# Fitting an antibody to a SnoaL-like domain

A surface crowded with charged and polar side chains is an awkward thing to bind. Water already suits those groups, so a binder that covers them has to supply replacement hydrogen bonds and countercharges. Our site, on a SnoaL-like domain-containing protein, poses this problem across helices, strands and loops, with arginines lying beside glutamates and only scattered nonpolar patches.

The target sequence: MSTENTPQARAIALVTAYYDAFNRGDRQAMLALLSDDVAHDLNQGPRETGREAFAAFMQRMDASYRERLEDIVVMATADGTRAAAEYVVHGQYLEDDEGLPPANGQTYVLPGGAFFDIRDGRIARVSNYYNLQDWIAQVG

The starting antibody Fv: VH: QVQLVQSGAEVKKPGASVKVSCKASGYTLGVPRIHWVRQAPGQGLEWMGRINEVFGKTKYAPRLQDRVTMTRDTSTSTVYMELSSLRSEDTAVYYCARSRNYGYWYWGQGTTVTVSS VL: DVVMTQSPLSLPVTLGQPASISCKSSQSLTHGDIDTFLNWFQQRPGQSPRRLIYEASKRDSGVPDRFSGSGSGTDFTLKISRVEAEDVGVYYCMQELQIQLTFGQGTRLEIK

The two are predicted to dock like this:
């Protein structure tokens, strides 16, 4: 811990716990860190709202991909209401995902990032960004 | 705690089919993939294919593609492997194994299938 | 198909001594210089397989630290620093780089 128990430190700890759960594949632990009305911005497509939609999204991703996040850096504002993360995705494309090239176990290494709203000690927004064309070139 | 429980031993004649079940119980994380792996007496492990339990998508080993079918029943958390046109060389222990995303594997107890004339 | 070749196929070892098992793949299992799609399984007599090592070198939960994996590219090694009686069984490498998973032939470890 580089800081005391400040709003910023708590925000960093929250997002760190979120990605620790991601890397364990513990989807229930991830859901527990989200607000009931969490906003989820995908790199492509419209915003999805709520834990149920978030759980369905994770289920879709687990159907096609196996991913581990490396080199994670988490940042937050002093008031702890906003956070950001950058990382590198190490993944494997295991089953066809609609509208994307056919899956055949292709591996990829993809830089990415996300932005967060934090409210009442929970993640209220996750907005994900990555270069989709880079991913398509690696798996296509 | 995840457990995979397979159906009991089967004795079949050449040309018949066998359908082995694999039921997952206990706590489940993520969308599991069930693999089927067989082991002939005194032999090594041979991957037969896999099925995604939630969406039903399958991939089969090319050598078995024309004889193997995998299905699932999401309401009972059960997957099935059916192997048709049985031959004596299909005599084996058939395992289901659940891969969790991020590196964990759980195996069923095995189902002995004997193909004898 | 990715072919996995193990050696030796039979490995008699004196209790308390080290053991080493080689696995070679017909193509590289390493991506991005750090991702390696190689697993090691143990099958004790009469039991289902159990994974010991993933990503060539990482031990699964509950696997004793006397087991270690190493290697990259096409050449991999499983080592047991001091063989115990419970280590008797057959050891398999497996690649998961391709959707079609393939295993090595197995190495039977026995106490002599």
């Amino acid at each position: 811990m580089s800081t005391e128990n400040t709003p910023q430190a708590r925000a960093i700890a929250l997002v760190t716990a979120y990605y620790d759960a991601f890397n364990r594949g513990d989807r229930q632990a991830m859901l527990a860190l989200l607000s009931d009305d969490v906003a989820h911005d995908l790199n492509q497509g419209p915003r999805e709202t709520g834990r149920e939609a978030f759980a369905a999204f994770m289920q879709r991703m687990d159907a096609s991909y196996r991913e581990r996040l490396e080199d994670i850096v988490v940042m937050a504002t002093a008031d702890g209401t906003r956070a950001a993360a950058e990382y590198v995705v190490h993944g494997q494309y295991l089953e066809d995902d609609e509208g994307l090239p056919p899956a055949n176990g292709q591996t990829y290494v993809l830089p990415g990032g996300a932005f967060f709203d934090i409210r009442d000690g929970r993640i209220a927004r996750v907005s994900n960004y990555y270069n989709l064309q880079d991913w398509i070139a690696q798996v296509g | 705690q995840v457990q995979l429980v397979q159906s009991g031993a089967e004795v079949k004649k050449p040309g018949a089919s066998v359908k082995v079940s694999c039921k997952a119980s206990g706590y489940t994380l993520g969308v599991p993939r069930i693999h089927w792996v067989r082991q002939a007496p005194g032999q090594g492990l041979e991957w037969m294919g896999r099925i995604n339990e939630v969406f039903g998508k399958t991939k089969y080993a090319p050598r078995l593609q024309d004889r193997v079918t995998m299905t699932r029943d999401t309401s009972t958390s059960t997957v099935y492997m059916e192997l048709s046109s049985l031959r004596s060389e299909d005599t084996a222990v058939y395992y289901c194994a659940r891969s969790r995303n991020y590196g964990y594997w759980y195996w069923g107890q095995g189902t002995t299938v004997t193909v004898s004339s | 198909d990715v072919v996995m070749t193990q050696s030796p196929l039979s490995l008699p070892v004196t209790l308390g001594q080290p053991a080493s098992i080689s696995c070679k793949s017909s193509q590289s299992l390493t991506h991005g210089d750090i991702d390696t799609f190689l697993n090691w399984f143990q099958q004790r007599p009469g039991q289902s397989p159990r994974r010991l090592i993933y990503e060539a070198s990482k031990r699964d939960s509950g696997v004793p630290d006397r087991f270690s994996g190493s290697g990259s590219g096409t050449d991999f090694t499983l080592k047991i620093s001091r063989v115990e009686a419970e280590d008797v069984g057959v050891y398999y490498c497996m690649q998961e780089l391709q959707i079609q998973l393939t295993f090595g032939q197995g190495t039977r470890l026995e106490i002599k």

None of these antibodies has been made or assayed; both the structures and the effects on binding are predictions.

The prefixes H: and L: mark the antibody's heavy and light chains, and residues without a prefix belong to the target. Numbering runs sequentially along each chain and follows no antibody scheme.

At the start, H:Arg33 and H:Arg50 form salt bridges with Glu95, while H:Val31 and H:Phe55 rest against the helix around Gln59. The light chain covers the strands, pairing L:Glu96 with Arg66, and both L:Asp35 and L:Glu55 with Arg68. Each step mutates the best design so far and is compared with it.

## 1. H:Y102H + L:Q98N

Predicted binding with H:Y102H + L:Q98N holds about level. In CDR-H3, H:Tyr102 lies against Arg24 and Gly25 and hydrogen-bonds to the Glu67 backbone. Histidine keeps all of this and adds a bond to the Asn23 backbone. Position L:98 stays peripheral, grazing Asn104 before and both Gln92 and Asn104 after. The pair brings no net gain, so the starting design stays.

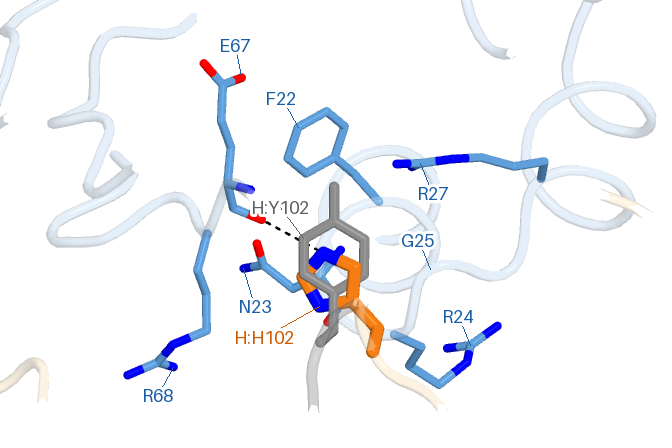
H:Y102H near Asn23, Arg24, Gly25 and Glu67, with the old side chain in gray, the new one in orange and target residues in blue. Only one of the repeated predictions is pictured each time, with dashes for its possible hydrogen bonds; the discussion ignores those that don't recur across predictions.

## 2. H:Y102N + L:E96N

Following H:Y102N + L:E96N, the antibody is predicted to bind more weakly. The variant cannot be placed reliably, so its contacts are unknown. It gives up both the ring beside Arg24 and the negative charge that pairs with Arg66, and either loss could be responsible.

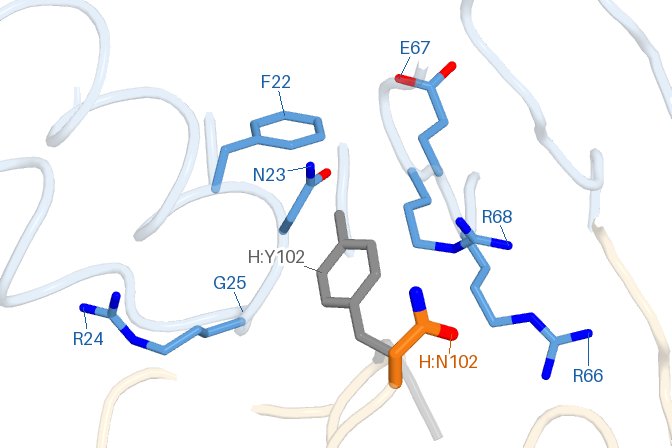
H:Y102N with Arg24, Gly25, Arg66 and Glu67.

## 3. H:N52K

As a variant of the best design so far, H:N52K is a much weaker binder in the prediction. H:Asn52, in CDR-H2, only brushes Ala63 and Glu95, and the lysine variant has no dependable bound structure. Lysine might seem a natural partner for Glu95, but H:Arg33, H:Arg50 and H:Lys57 already surround that glutamate. Another long, positive side chain may crowd and repel them.

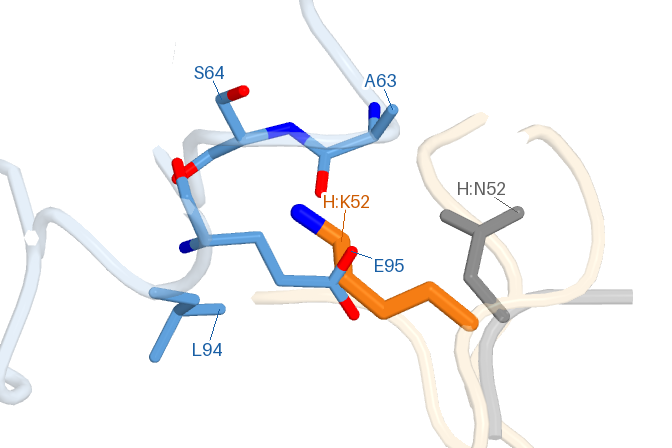
H:N52K laid onto the earlier design's pose, beside Ala63, Leu94 and Glu95.

## 4. H:Y102G + L:E96D

Computed binding with H:Y102G + L:E96D is about unchanged. Aspartate preserves the Arg66 salt bridge and the main-chain bond to Gln92, suggesting that a shorter acid can serve here. Glycine gives up the tyrosine's packing and merely skims Asn23 and Arg24. Elsewhere, H:Pro32 replaces H:Val31 against the helix, and H:Arg33 loses its salt bridge. The tyrosine seems dispensable in this setting, but neither mutation is kept.

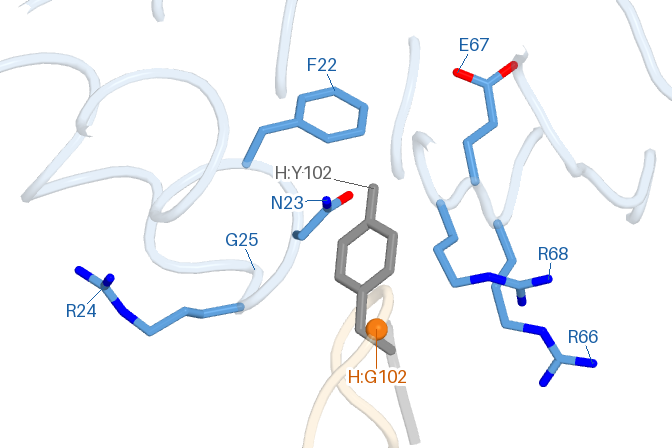
H:Y102G beside Asn23, Arg24, Gly25 and Glu67.

## 5. H:N52S + H:Y102W

Following H:N52S + H:Y102W, the antibody is expected to bind more weakly. Its position on the target is uncertain. Serine shortens the side chain near Ala63 and Glu95, while tryptophan may be too bulky for the tyrosine's place against Arg24 and Gly25. The two effects cannot be separated.

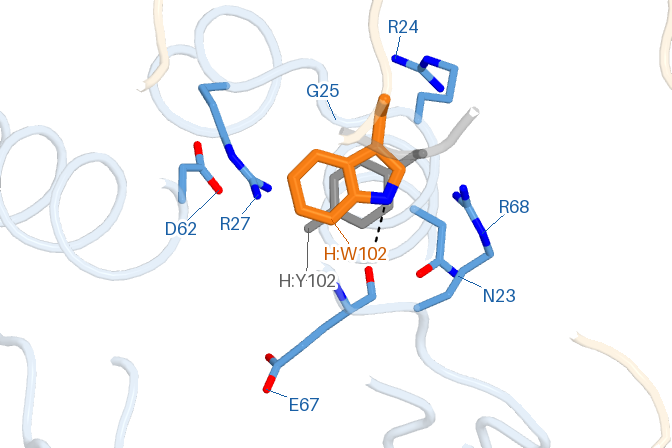
H:Y102W with Arg24, Gly25, Asp62 and Glu67.

## 6. L:E55T + L:I99N

As a variant of the best design so far, L:E55T + L:I99N is predicted to be about equally effective. Threonine trades the Arg68 salt bridge for a glancing contact, and asparagine loses the isoleucine's packing against Asn104 and Gly105. Perhaps L:Asp35 is partner enough for Arg68, and the loop contact contributes little. The heavy-chain contacts also shift as in step 4. The starting design remains in place.

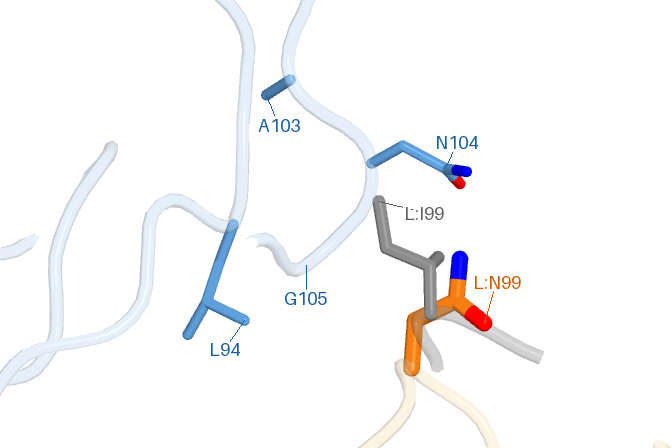
L:I99N near Leu94, Asn104 and Gly105.

## 7. H:Y102H

Predicted binding with H:Y102H alone improves. Histidine again retains the contacts with Arg24, Gly25 and Glu67 and adds the Asn23 backbone bond. Its compact ring, with nitrogens able to donate or accept hydrogen bonds, plausibly suits this exposed backbone. H:Asn52 also engages Glu95 and H:Arg100 bonds to the Gly25 backbone, although L:Phe37 slips off Gln92.

The comparison with step 1 suggests that L:Q98N cancels the benefit there, for reasons its faint contacts do not reveal. H:Y102H is carried forward.

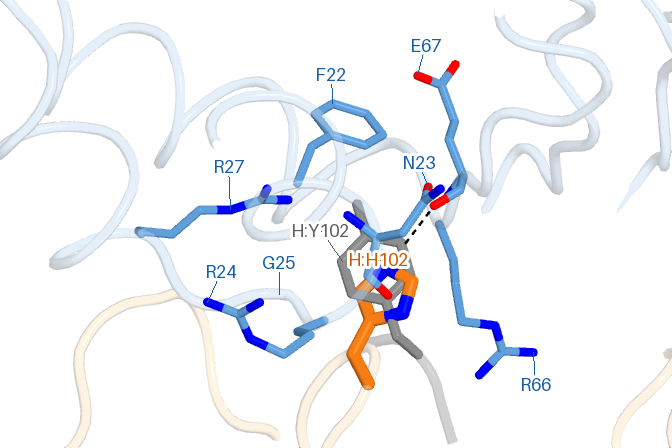
H:Y102H among Asn23, Arg24, Gly25 and Glu67.

## 8. L:F37S

Following L:F37S, the antibody is modelled as binding more weakly. L:Phe37, in CDR-L1, sits against Thr107, whereas serine makes no lasting contact. The ring probably provides a broad cover for the strand surface that a small polar group cannot. The heavy chain gains backbone bonds to Asp62 and Ala63, but loses packing at H:Leu29 and H:Val31.

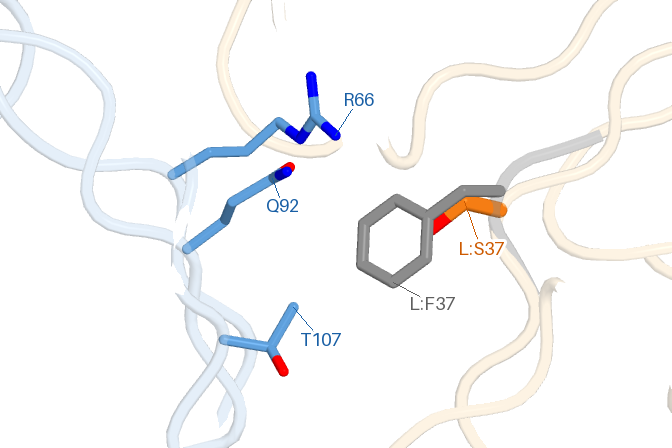
L:F37S facing Arg66, Gln92 and Thr107.

## 9. H:K59I

As a variant of the best design so far, H:K59I is expected to bind about as well. The lysine only grazes Ala103, and isoleucine has no consistent partner, as fits a position on the rim. H:Arg50 loses its bond to the Leu94 backbone without evident cost. The mutation is not kept.

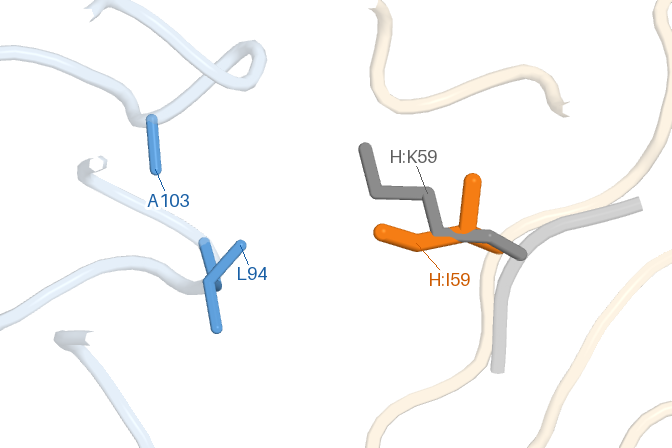
H:K59I near Leu94 and Ala103.

## 10. H:L29F + H:H102K

Computed binding with H:L29F + H:H102K worsens sharply. No trustworthy complex emerges. Phenylalanine enlarges the side chain touching Gln28, while lysine replaces the ring that bonds to the Asn23 and Glu67 backbones. A flexible positive group could be unwelcome near Arg24 and Arg68, though this pair alone cannot assign the blame.

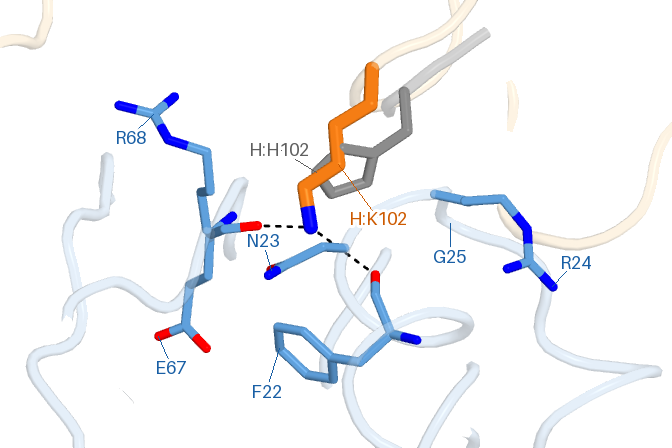
H:H102K with Asn23, Arg24, Glu67 and Arg68.

## 11. H:R50G

Following H:R50G, the antibody is predicted to bind far more weakly. H:Arg50 forms a salt bridge with Glu95 and a hydrogen bond to the Leu94 backbone. The variant's placement is unresolved, but glycine has no side chain to do either job. Since step 9 tolerates losing the backbone bond, the arginine's charge or its bulk may matter more.

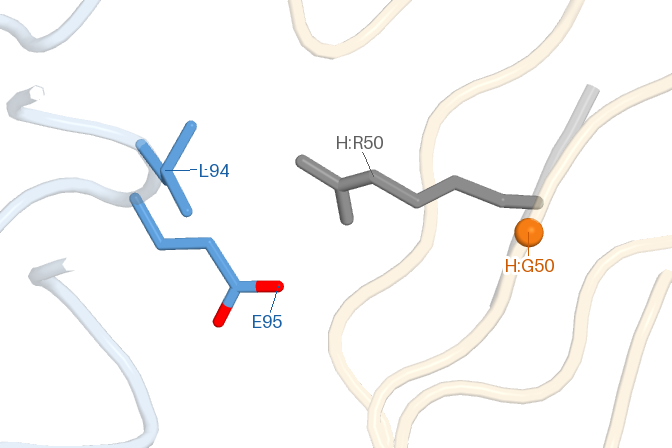
H:R50G beside Leu94 and Glu95.

## 12. H:H102N + L:F37Q

As a variant of the best design so far, H:H102N + L:F37Q is computed to be a much weaker binder. Amides replace the rings lying against Arg24 and Gly25 on one side and Thr107 on the other, and the new contacts cannot be read with confidence. Step 8 makes the loss of L:Phe37 a likely contributor, but losing the histidine may add to it.

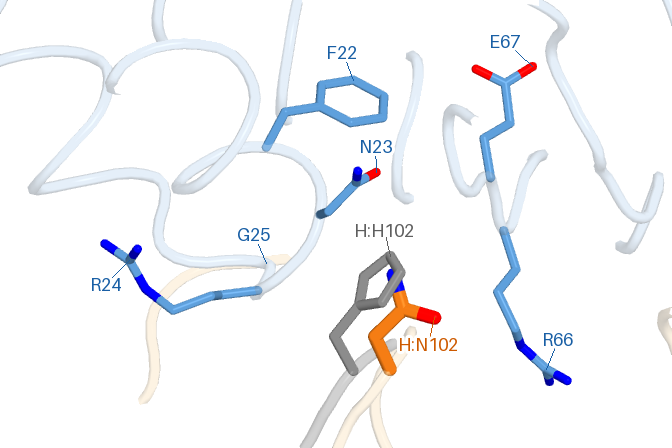
H:H102N near Asn23, Arg24, Gly25 and Glu67.

## 13. H:L29F + L:A56G

Predicted binding with H:L29F + L:A56G improves. In CDR-H1, leucine touches Gln28, while phenylalanine reaches Arg27 as well. A flat ring can lie along the carbon stems of such polar side chains. Position L:56 has no stable target contact before or after, and L:Phe37 regains Gln92.

The added packing is a plausible cause, but glycine could also help by letting CDR-L2 adjust. Both mutations are carried forward, and the lysine becomes the likelier culprit in step 10.

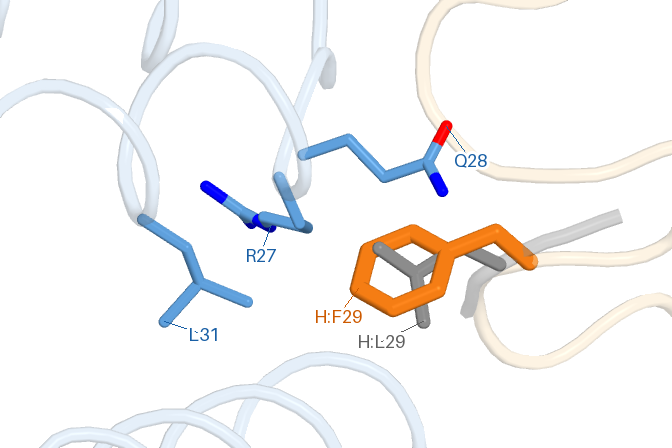
H:L29F against Arg27, Gln28 and Leu31.

## 14. H:G30H + H:F55H

Following H:G30H + H:F55H, the antibody is expected to bind more weakly. H:Phe55 covers Gln59 and Ala63, whereas the smaller, more polar histidine scarcely reaches Ala63. Position H:30 remains marginal, but its neighbor H:Val31 loses Gln59, Asp62 and Ala63. Reduced nonpolar packing on this helix probably outweighs gains such as a bond from H:Asn101 to Asp62. Either mutation could contribute.

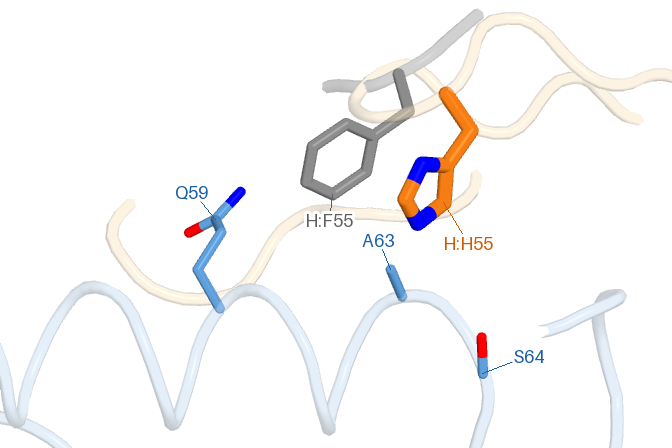
H:F55H beside Gln59, Ala63 and Ser64.

## 15. H:P32D

As a variant of the best design so far, H:P32D is predicted to be a stronger binder. Neither residue makes a persistent target contact, so direct interactions do not explain the gain. Removing proline's rigid ring may let CDR-H1 settle differently. H:Phe29 shifts from Gln28 to Leu31, and H:His102 exchanges packing against Gly25 for Arg66 and Glu67. The mutation is carried forward.

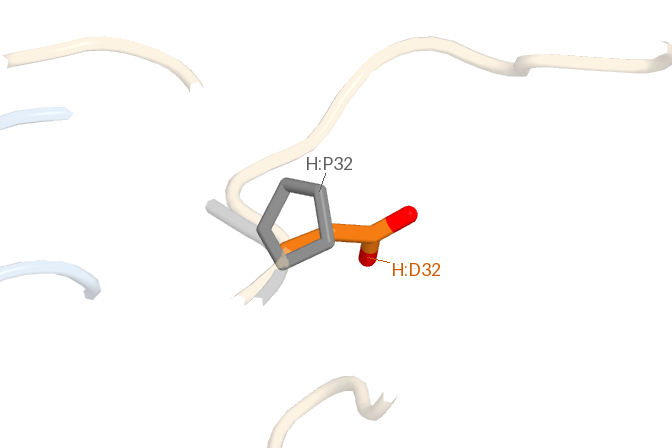
H:P32D, with no target residue close enough to be drawn.

## 16. H:R33F

Modelled binding with H:R33F worsens. Arginine links two parts of the site, bonding to the Ala63 backbone and forming a salt bridge with Glu95. Phenylalanine still touches Ala63 but can make neither polar interaction, and H:Asn52 loses Glu95 too. Bulk alone appears insufficient here.

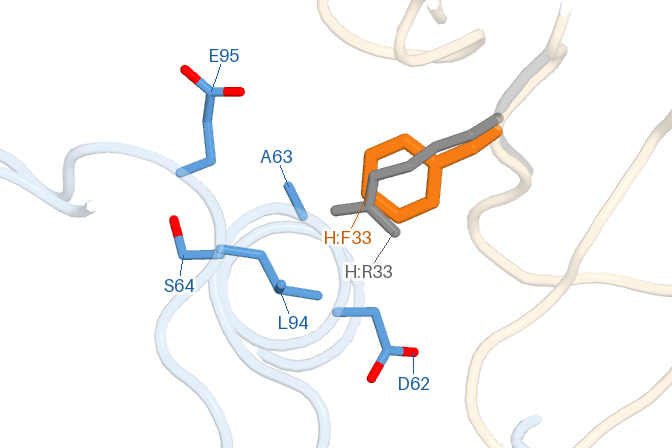
H:R33F with Asp62, Ala63, Leu94 and Glu95.

## 17. H:R50I + L:I34D

Following H:R50I + L:I34D, the antibody is predicted to bind far more weakly. Isoleucine at H:50 loses the Leu94 backbone bond and finds no replacement, and the salt bridge from H:Arg33 to Glu95 disappears. L:Ile34 rests against Glu70 and His90, whereas aspartate only brushes His90 and may be repelled by Glu70. Both chains lose contacts, so neither mutation can be singled out.

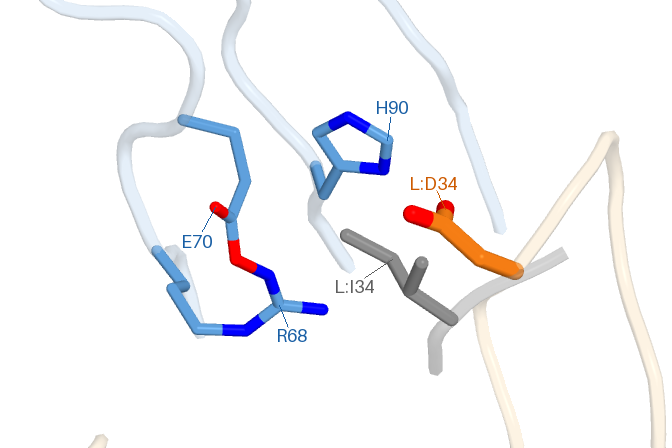
L:I34D near Arg68, Glu70 and His90.

## The best design overall

The top-ranked variant, from step 15, carries H:L29F + H:P32D + H:Y102H + L:A56G. Its predicted binding is far better than that of the start, and its modelled interface is moderately confident.

Its sequence: VH: QVQLVQSGAEVKKPGASVKVSCKASGYTFGVDRIHWVRQAPGQGLEWMGRINEVFGKTKYAPRLQDRVTMTRDTSTSTVYMELSSLRSEDTAVYYCARSRNHGYWYWGQGTTVTVSS VL: DVVMTQSPLSLPVTLGQPASISCKSSQSLTHGDIDTFLNWFQQRPGQSPRRLIYEGSKRDSGVPDRFSGSGSGTDFTLKISRVEAEDVGVYYCMQELQIQLTFGQGTRLEIK

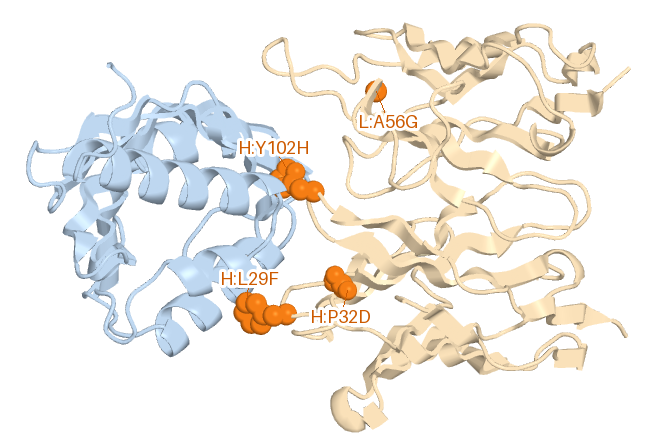
The whole final complex, with the target in pale blue, the antibody in pale orange and side chains that differ from the start as orange spheres.

## What this target wants

The predictions favor a polar network around Leu94 and Glu95, built from H:Arg33, H:Arg50, H:Asn52 and H:Lys57. Single mutations support the first three. On the strands, acids meet Arg66 and Arg68 with some latitude, since paired mutations tolerate aspartate at L:96 and the loss of L:Glu55.

Among these charges, the predictions favor rings and nonpolar cover. The clearest cases are histidine at H:102, beside the Glu67 backbone, and phenylalanine at L:37, over Thr107. H:Phe29 and H:Phe55 on the helices, and L:Ile34 against His90, have support only from paired mutations. Away from direct contact, aspartate is preferred to proline at H:32.

The changes to avoid, on these predictions, are stripping the arginines from H:33 or H:50, adding lysine at H:52, and putting a small polar residue at L:37. Lysine at H:102 and an acid at L:34 are also suspect. A new charge seems to need room and compatible neighbors on both proteins, even when an opposite charge lies close by.